# Designing a nanobody against YdfA

The target is the YdfA protein of Enterobacterales, or possibly one domain of it. Its binding site is mostly helical and mixes hydrophobic side chains with charged ones.

Target sequence: MDEKEVNFSLSYEQLTRIAEERIRECNLDKNGYLYGRELEKASALLLFWHRLAISGYTRVTGNERVEADLARLKALIVGKEV

Starting nanobody (VHH): QWQLVESGGGLVQAGGSLRLSCTASGFPVGDYVMGWYRQTAGNEREWVAFILPLDITAYADSVKGRFTISRDNAKNTVYLQMNSLKPEDTAVYYCAAFVTRGGRKYDYWGQGTPVTVSS

Numbering runs sequentially along each chain and follows no antibody scheme. All structures here are computed, so read every effect on binding as a prediction rather than a measurement.

At the start, the nanobody's CDR2 loop lies along target L39, L47 and V78, CDR3 meets target R37 and E40, and V33 of CDR1 touches target L39 and E40. Each mutant is built from and compared with the working design, the best so far. Residues belong to the nanobody unless marked as the target's.

## L54→F and A58→V

What happens when two hydrophobic side chains in CDR2 grow? The mutant is predicted to bind better. L54 reaches only target L47, whereas F54 lies against target L46, L47, H50, L70 and K74, with a backbone hydrogen bond to that lysine. V58 keeps target V78 and adds target Y35, while I56 loses target V78. The ring plausibly covers a patch that leucine leaves exposed, though either change could contribute. Both enter the working design.

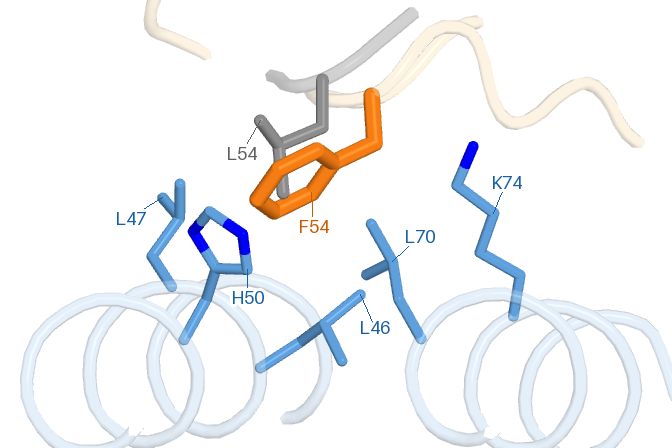
L54→F beside target L46, L47, H50, L70 and K74, with the old side chain gray, the new one orange and target residues blue. Here and below, any dashes link polar atoms that lie close in one sampled model; the text counts only contacts that most of the models share.

## F54→N and Y106→W

How does a small amide in CDR2 fare alongside a larger ring in CDR3? The pair is predicted to weaken binding. N54 retains only target L47, although I56 regains target V78. W106 makes the same backbone hydrogen bond to target R37 as tyrosine, so lost packing at 54 is the likelier cause.

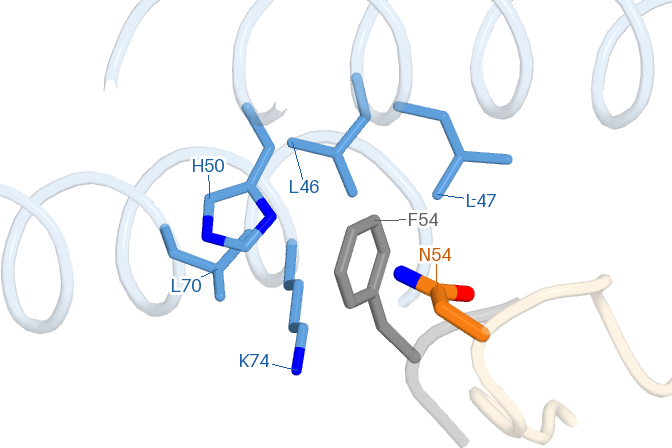
F54→N with target L46, L47, H50, L70 and K74.

## L52→G and F54→S

What follows from shrinking two CDR2 side chains? This mutant is predicted to bind far more weakly. Glycine gives up the contact between L52 and target L39. S54 keeps the backbone bond to target K74 but none of the ring's packing. I56 picks up target S43 and V78, apparently too little to replace the lost hydrophobic surface.

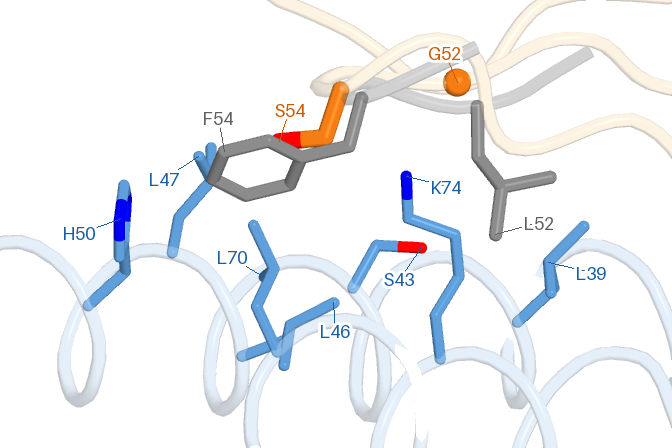
L52→G and F54→S with target L39, S43, L46, L47, H50, L70 and K74.

## P53→F and F54→E

What if the CDR2 ring moves back one position and glutamate takes its place? The result is inferior by the score. F53 adds target S43 and A44 to proline's contact with target L47, but E54 touches only that leucine. A carboxylate probably suits this largely nonpolar patch poorly, and the neighboring ring covers different ground.

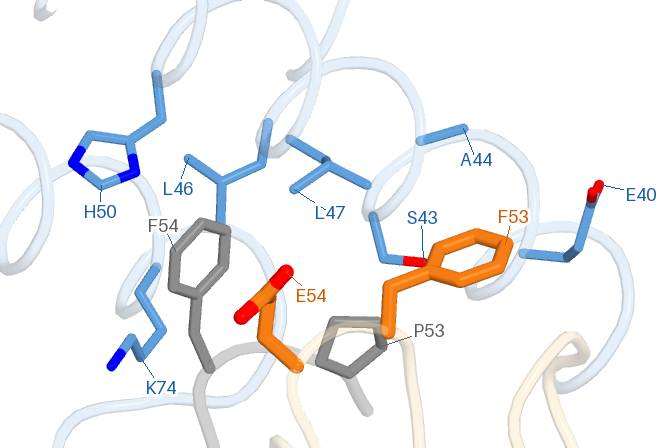
P53→F and F54→E with target S43, A44, L46, L47, H50 and K74.

## F54→E and K105→D

How does the same glutamate do with a charge reversal in CDR3? These changes are predicted to weaken binding. D105 stays against target R37 and gains a salt bridge to it, while E54 again reaches only target L47. Any benefit from the new charge pair seems outweighed by the missing ring.

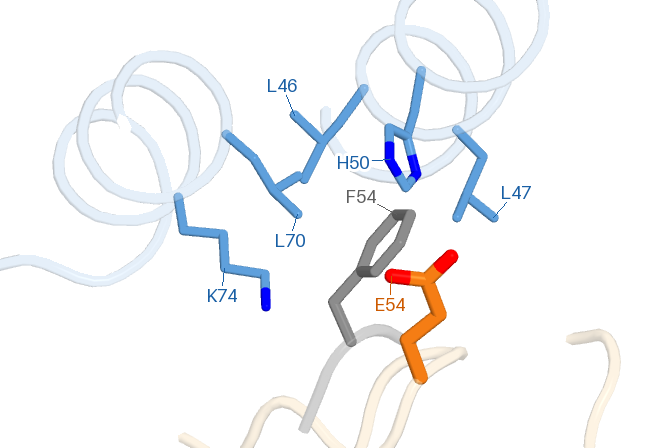
F54→E with target L46, L47, H50, L70 and K74.

## F50→M and F98→W

What comes of replacing phenylalanines with a flexible chain in CDR2 and a bigger ring in CDR3? The mutant is predicted to bind worse. M50 keeps target Y35 and L39 but loses target G36. W98 meets target G36, R37 and E40, just as F98 does. Glycine exposes backbone that a flat ring can cover, which may favor F50, but a cost from tryptophan's bulk cannot be excluded.

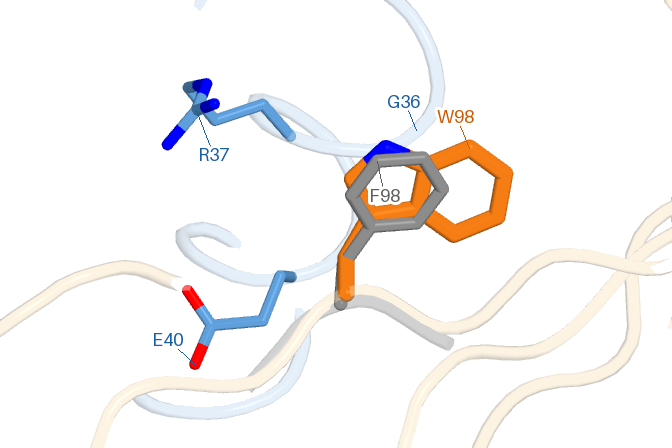
F98→W with target G36, R37 and E40.

## L52→S, K105→Q and D107→E

What do a serine in CDR2 and two polar swaps in CDR3 do together? They are predicted to weaken binding greatly. In the working design, L52 touches target L39, K105 lies against target R37, and D107 forms a salt bridge with that arginine. The mutant cannot be placed reliably on the target, so its contacts offer no explanation.

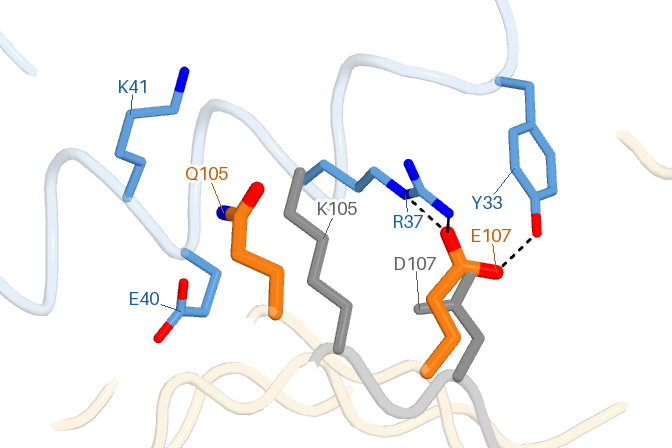
D107→E and K105→Q with target Y33, R37, E40 and K41.

## V33→I, T100→A and D107→N

How does a slightly larger CDR1 residue combine with removing a hydroxyl and a charge from CDR3? The combination is inferior by the score. I33 preserves the contacts with target L39 and E40. A100 loses threonine's hydrogen bonds to target R37 and E40, and N107 trades the salt bridge to target R37 for a hydrogen bond. The reduced polar pairing is a likely cause.

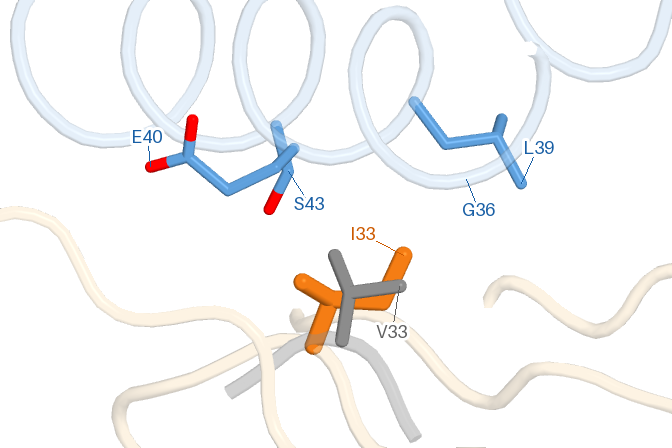
V33→I with target G36, L39, E40 and S43.

## D31→N and Y32→H

What is the effect of putting asparagine and histidine side by side in CDR1? The mutant is predicted to bind more tightly. Neither original residue has a lasting contact with the target. N31 only grazes target L47, H32 has no consistent partner, and P53 gains target S43. These small shifts do not clearly explain the gain. Both changes join the working design.

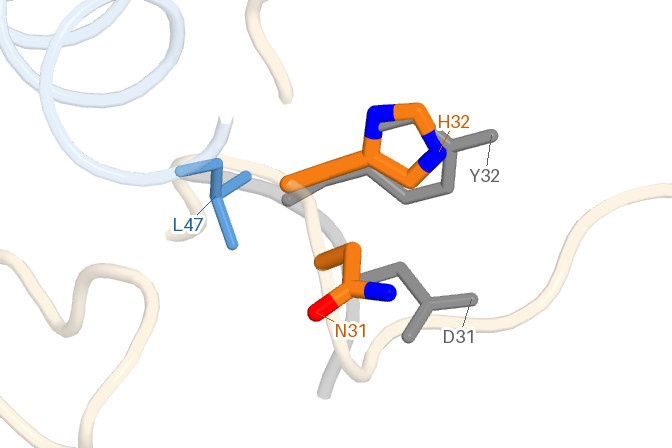
D31→N and Y32→H with target L47.

## V33→Q and V99→Y

What if valines in CDR1 and CDR3 become larger and more polar? Binding is predicted to weaken. Q33 keeps target L39 and E40 and adds hydrogen bonds to the backbone of target G36 and E40. Y99 loses valine's backbone bond to target R37 and only brushes the surface. Elsewhere, L52 gains target S43 and V58 loses target Y35. The extra bulk may disturb how the loops sit.

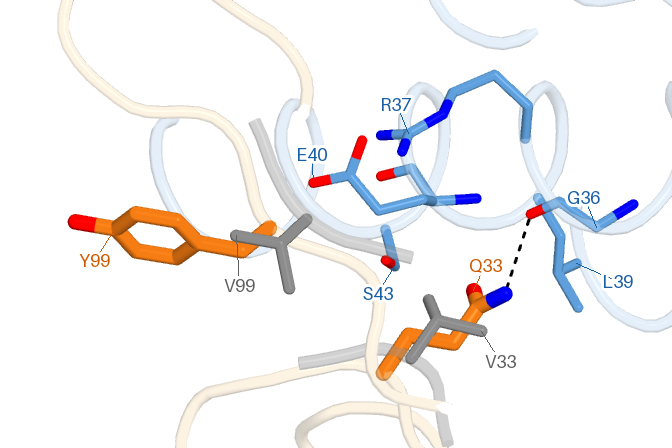
V33→Q and V99→Y with target G36, R37, L39, E40 and S43.

## F54→V and K105→Y

How does removing a ring from CDR2 while adding one to CDR3 turn out? This mutant is predicted to bind far worse. V54 holds only target L47. Y105 adds target K41, and H32 and the V33 backbone gain hydrogen bonds to target E40, while P53 loses target S43. Valine is nonpolar, so the result suggests that position 54 needs reach as well as hydrophobicity.

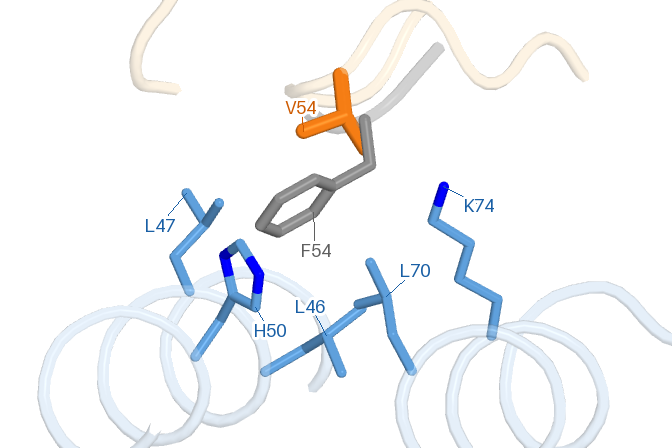
F54→V with target L46, L47, H50, L70 and K74.

## I56→L, K105→L and Y106→H

What do leucines in CDR2 and CDR3 bring, together with a CDR3 histidine? They are predicted to strengthen binding. L56 keeps target K74 and adds target V78. L105 extends from target R37 to target E40 and K41, plausibly covering their hydrocarbon stems without lysine's positive charge.

H32 and the V33 backbone gain hydrogen bonds to target E40, and D107 settles against target R37. The gain comes despite lost backbone bonds from 106 to target R37 and from F54 to target K74, and despite V58 leaving target Y35. No change is isolated, and all three pass into the working design.

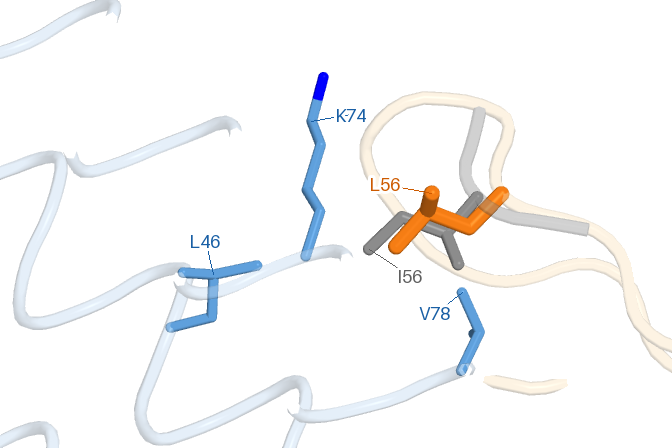
I56→L with target L46, K74 and V78.

## V33→Y and L105→D

What happens with a large ring in CDR1 and an acid in CDR3? The mutant is far inferior by the score. The new tyrosine bonds to the backbone of target G36, but positions 32, 33 and 100 all lose hydrogen bonds to target E40. D105 forms a salt bridge with target R37 while giving up target E40 and K41. Crowding by the ring and loss of leucine's coverage may both contribute.

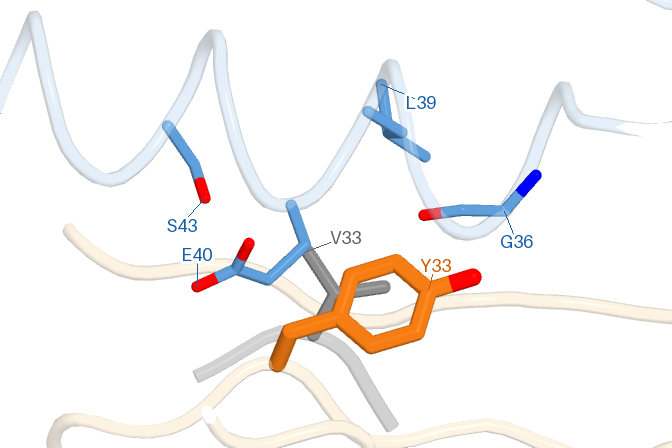
V33→Y with target G36, L39, E40 and S43.

## F50→V and T57→I

How do two branched hydrophobic replacements fare in CDR2? The mutant is predicted to bind more weakly. V50 keeps target L39 but loses target Y35 and G36, and I57 loses threonine's faint contact with target E81. Framework Y37 gains a bond to the backbone of target G36, and V58 regains target Y35, but these apparently cannot replace the ring.

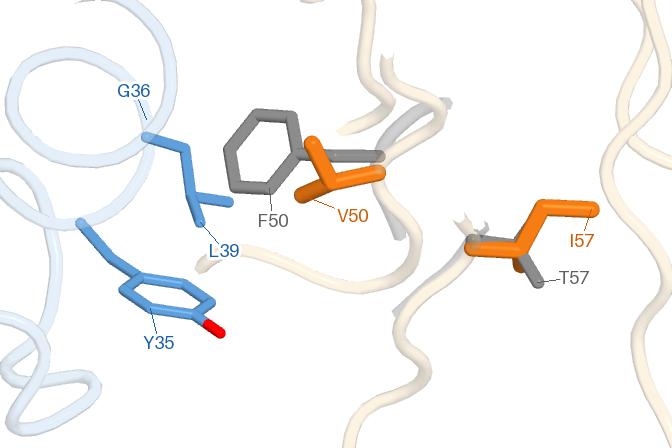
F50→V and T57→I with target Y35, G36 and L39.

## T100→I and L105→F

What if CDR3 gains nonpolar bulk? Predicted binding stays about the same. I100 exchanges threonine's hydrogen bonds to target E40 for packing that spans target E40 and K41. F105 covers the same residues as leucine, while D107 loses some packing against target R37. Gains and losses may cancel, and the working design is unchanged.

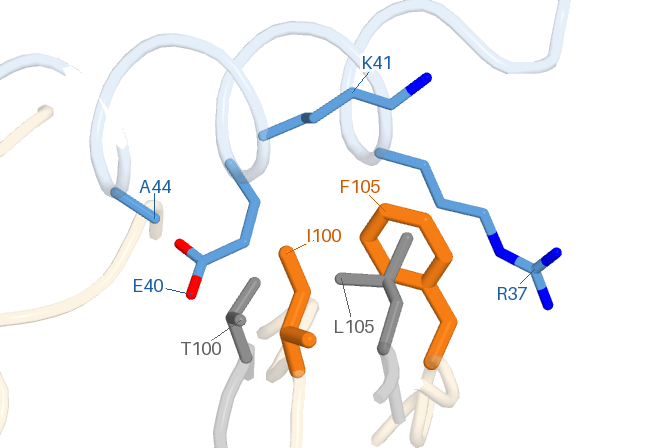
T100→I and L105→F with target R37, E40, K41 and A44.

## T57→N and D107→Y

What results from an amide in CDR2 and a ring in place of the CDR3 aspartate? The pair is predicted to weaken binding. Position 57 stays marginal, skimming target V78 instead of target E81. Y107 rests against target R37 but cannot form the salt bridge. F98 also loses target R37, and L105 loses target K41. The missing charge is a plausible cause, consistent with the earlier mutant containing D107→N.

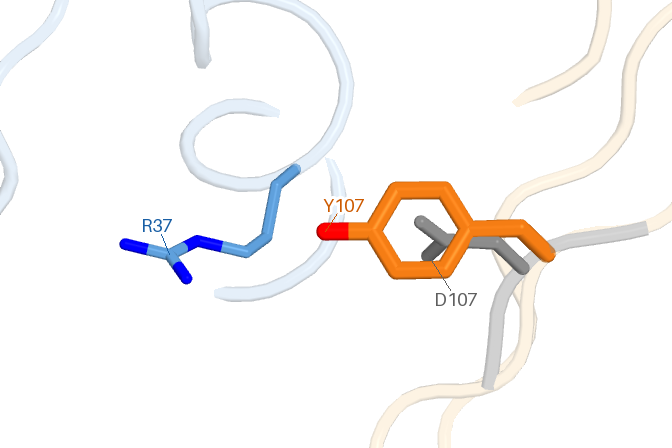
D107→Y with target R37.

## L52→I, F98→H and T100→Y

How does a leucine isomer in CDR2 do with two polar rings in CDR3? The mutant is about level by the score, so the working design stays. I52 still meets target L39, and H98 still covers target G36, R37 and E40. Y100 loses the side-chain hydrogen bond to target E40 but keeps the backbone bond and packing, while V58 regains target Y35. The largely preserved contacts probably explain the tolerance.

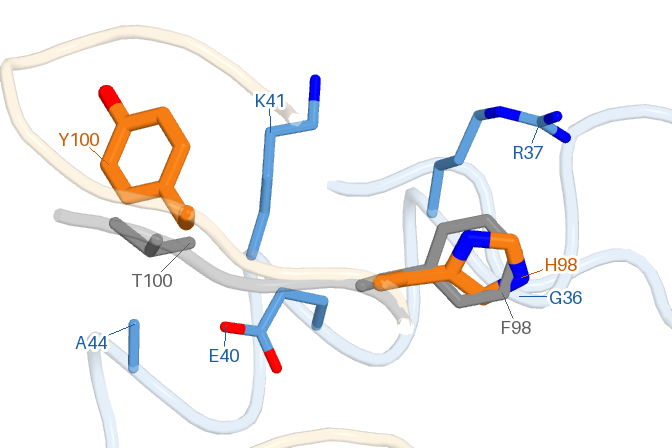
F98→H and T100→Y with target G36, R37, E40, K41 and A44.

## V33→Q, V58→N and F98→K

What if one hydrophobic residue in each CDR becomes polar or charged? The mutant is predicted to bind far more weakly. The original residues cover target G36, R37, L39, E40 and V78, and no dependable arrangement emerges for their replacements. Lost packing and repulsion between K98 and target R37 are possible, but remain conjecture.

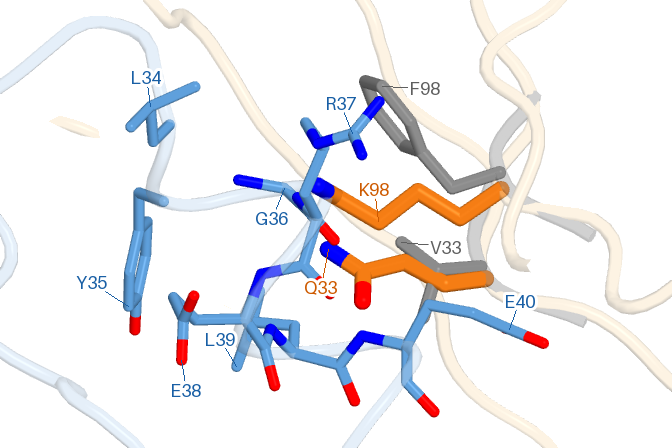
V33→Q and F98→K, laid onto the working design's pose, with target Y35, G36, R37, L39 and E40.

## The final design and what YdfA wants

The best design overall carries D31→N, Y32→H, L54→F, I56→L, A58→V, K105→L and Y106→H. It is predicted to bind far better than the start, and its interface is modeled with confidence.

Final sequence: QWQLVESGGGLVQAGGSLRLSCTASGFPVGNHVMGWYRQTAGNEREWVAFILPFDLTVYADSVKGRFTISRDNAKNTVYLQMNSLKPEDTAVYYCAAFVTRGGRLHDYWGQGTPVTVSS

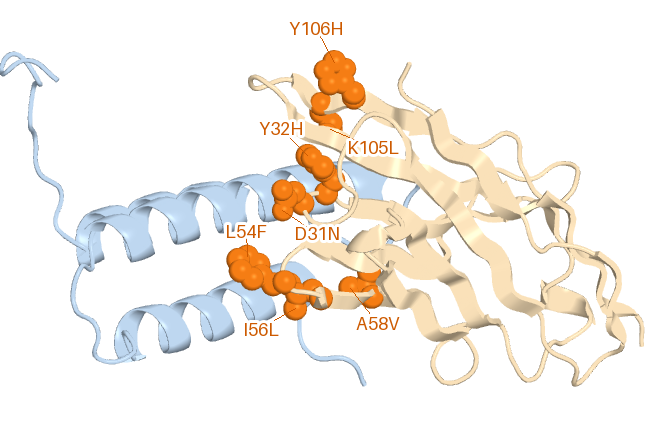
The final complex, with the target pale blue, the nanobody pale orange and side chains that differ from the start as orange spheres.

The predictions favor a hydrophobic CDR2, with a large ring at 54 spanning target L46, L47, H50, L70 and K74, and another at 50 over target Y35, G36 and L39. Aliphatic residues at 52, 56 and 58 complete this face. Every mutant that removes either ring or shrinks 52 is predicted to bind worse, although each also carries another change.

Around target R37, E40 and K41, the predictions favor aspartate at 107 for the salt bridge, leucine or phenylalanine at 105, and a modest ring at 98. Position 100 accepts threonine, isoleucine or tyrosine in the combinations tried. In CDR1, they favor H32 and a compact V33, both hydrogen bonded to target E40.

They disfavor small or polar replacements for the hydrophobic contacts of CDR2, extra bulk at 33, loss of the charge at 107, and new polar bonds gained at the expense of existing contacts.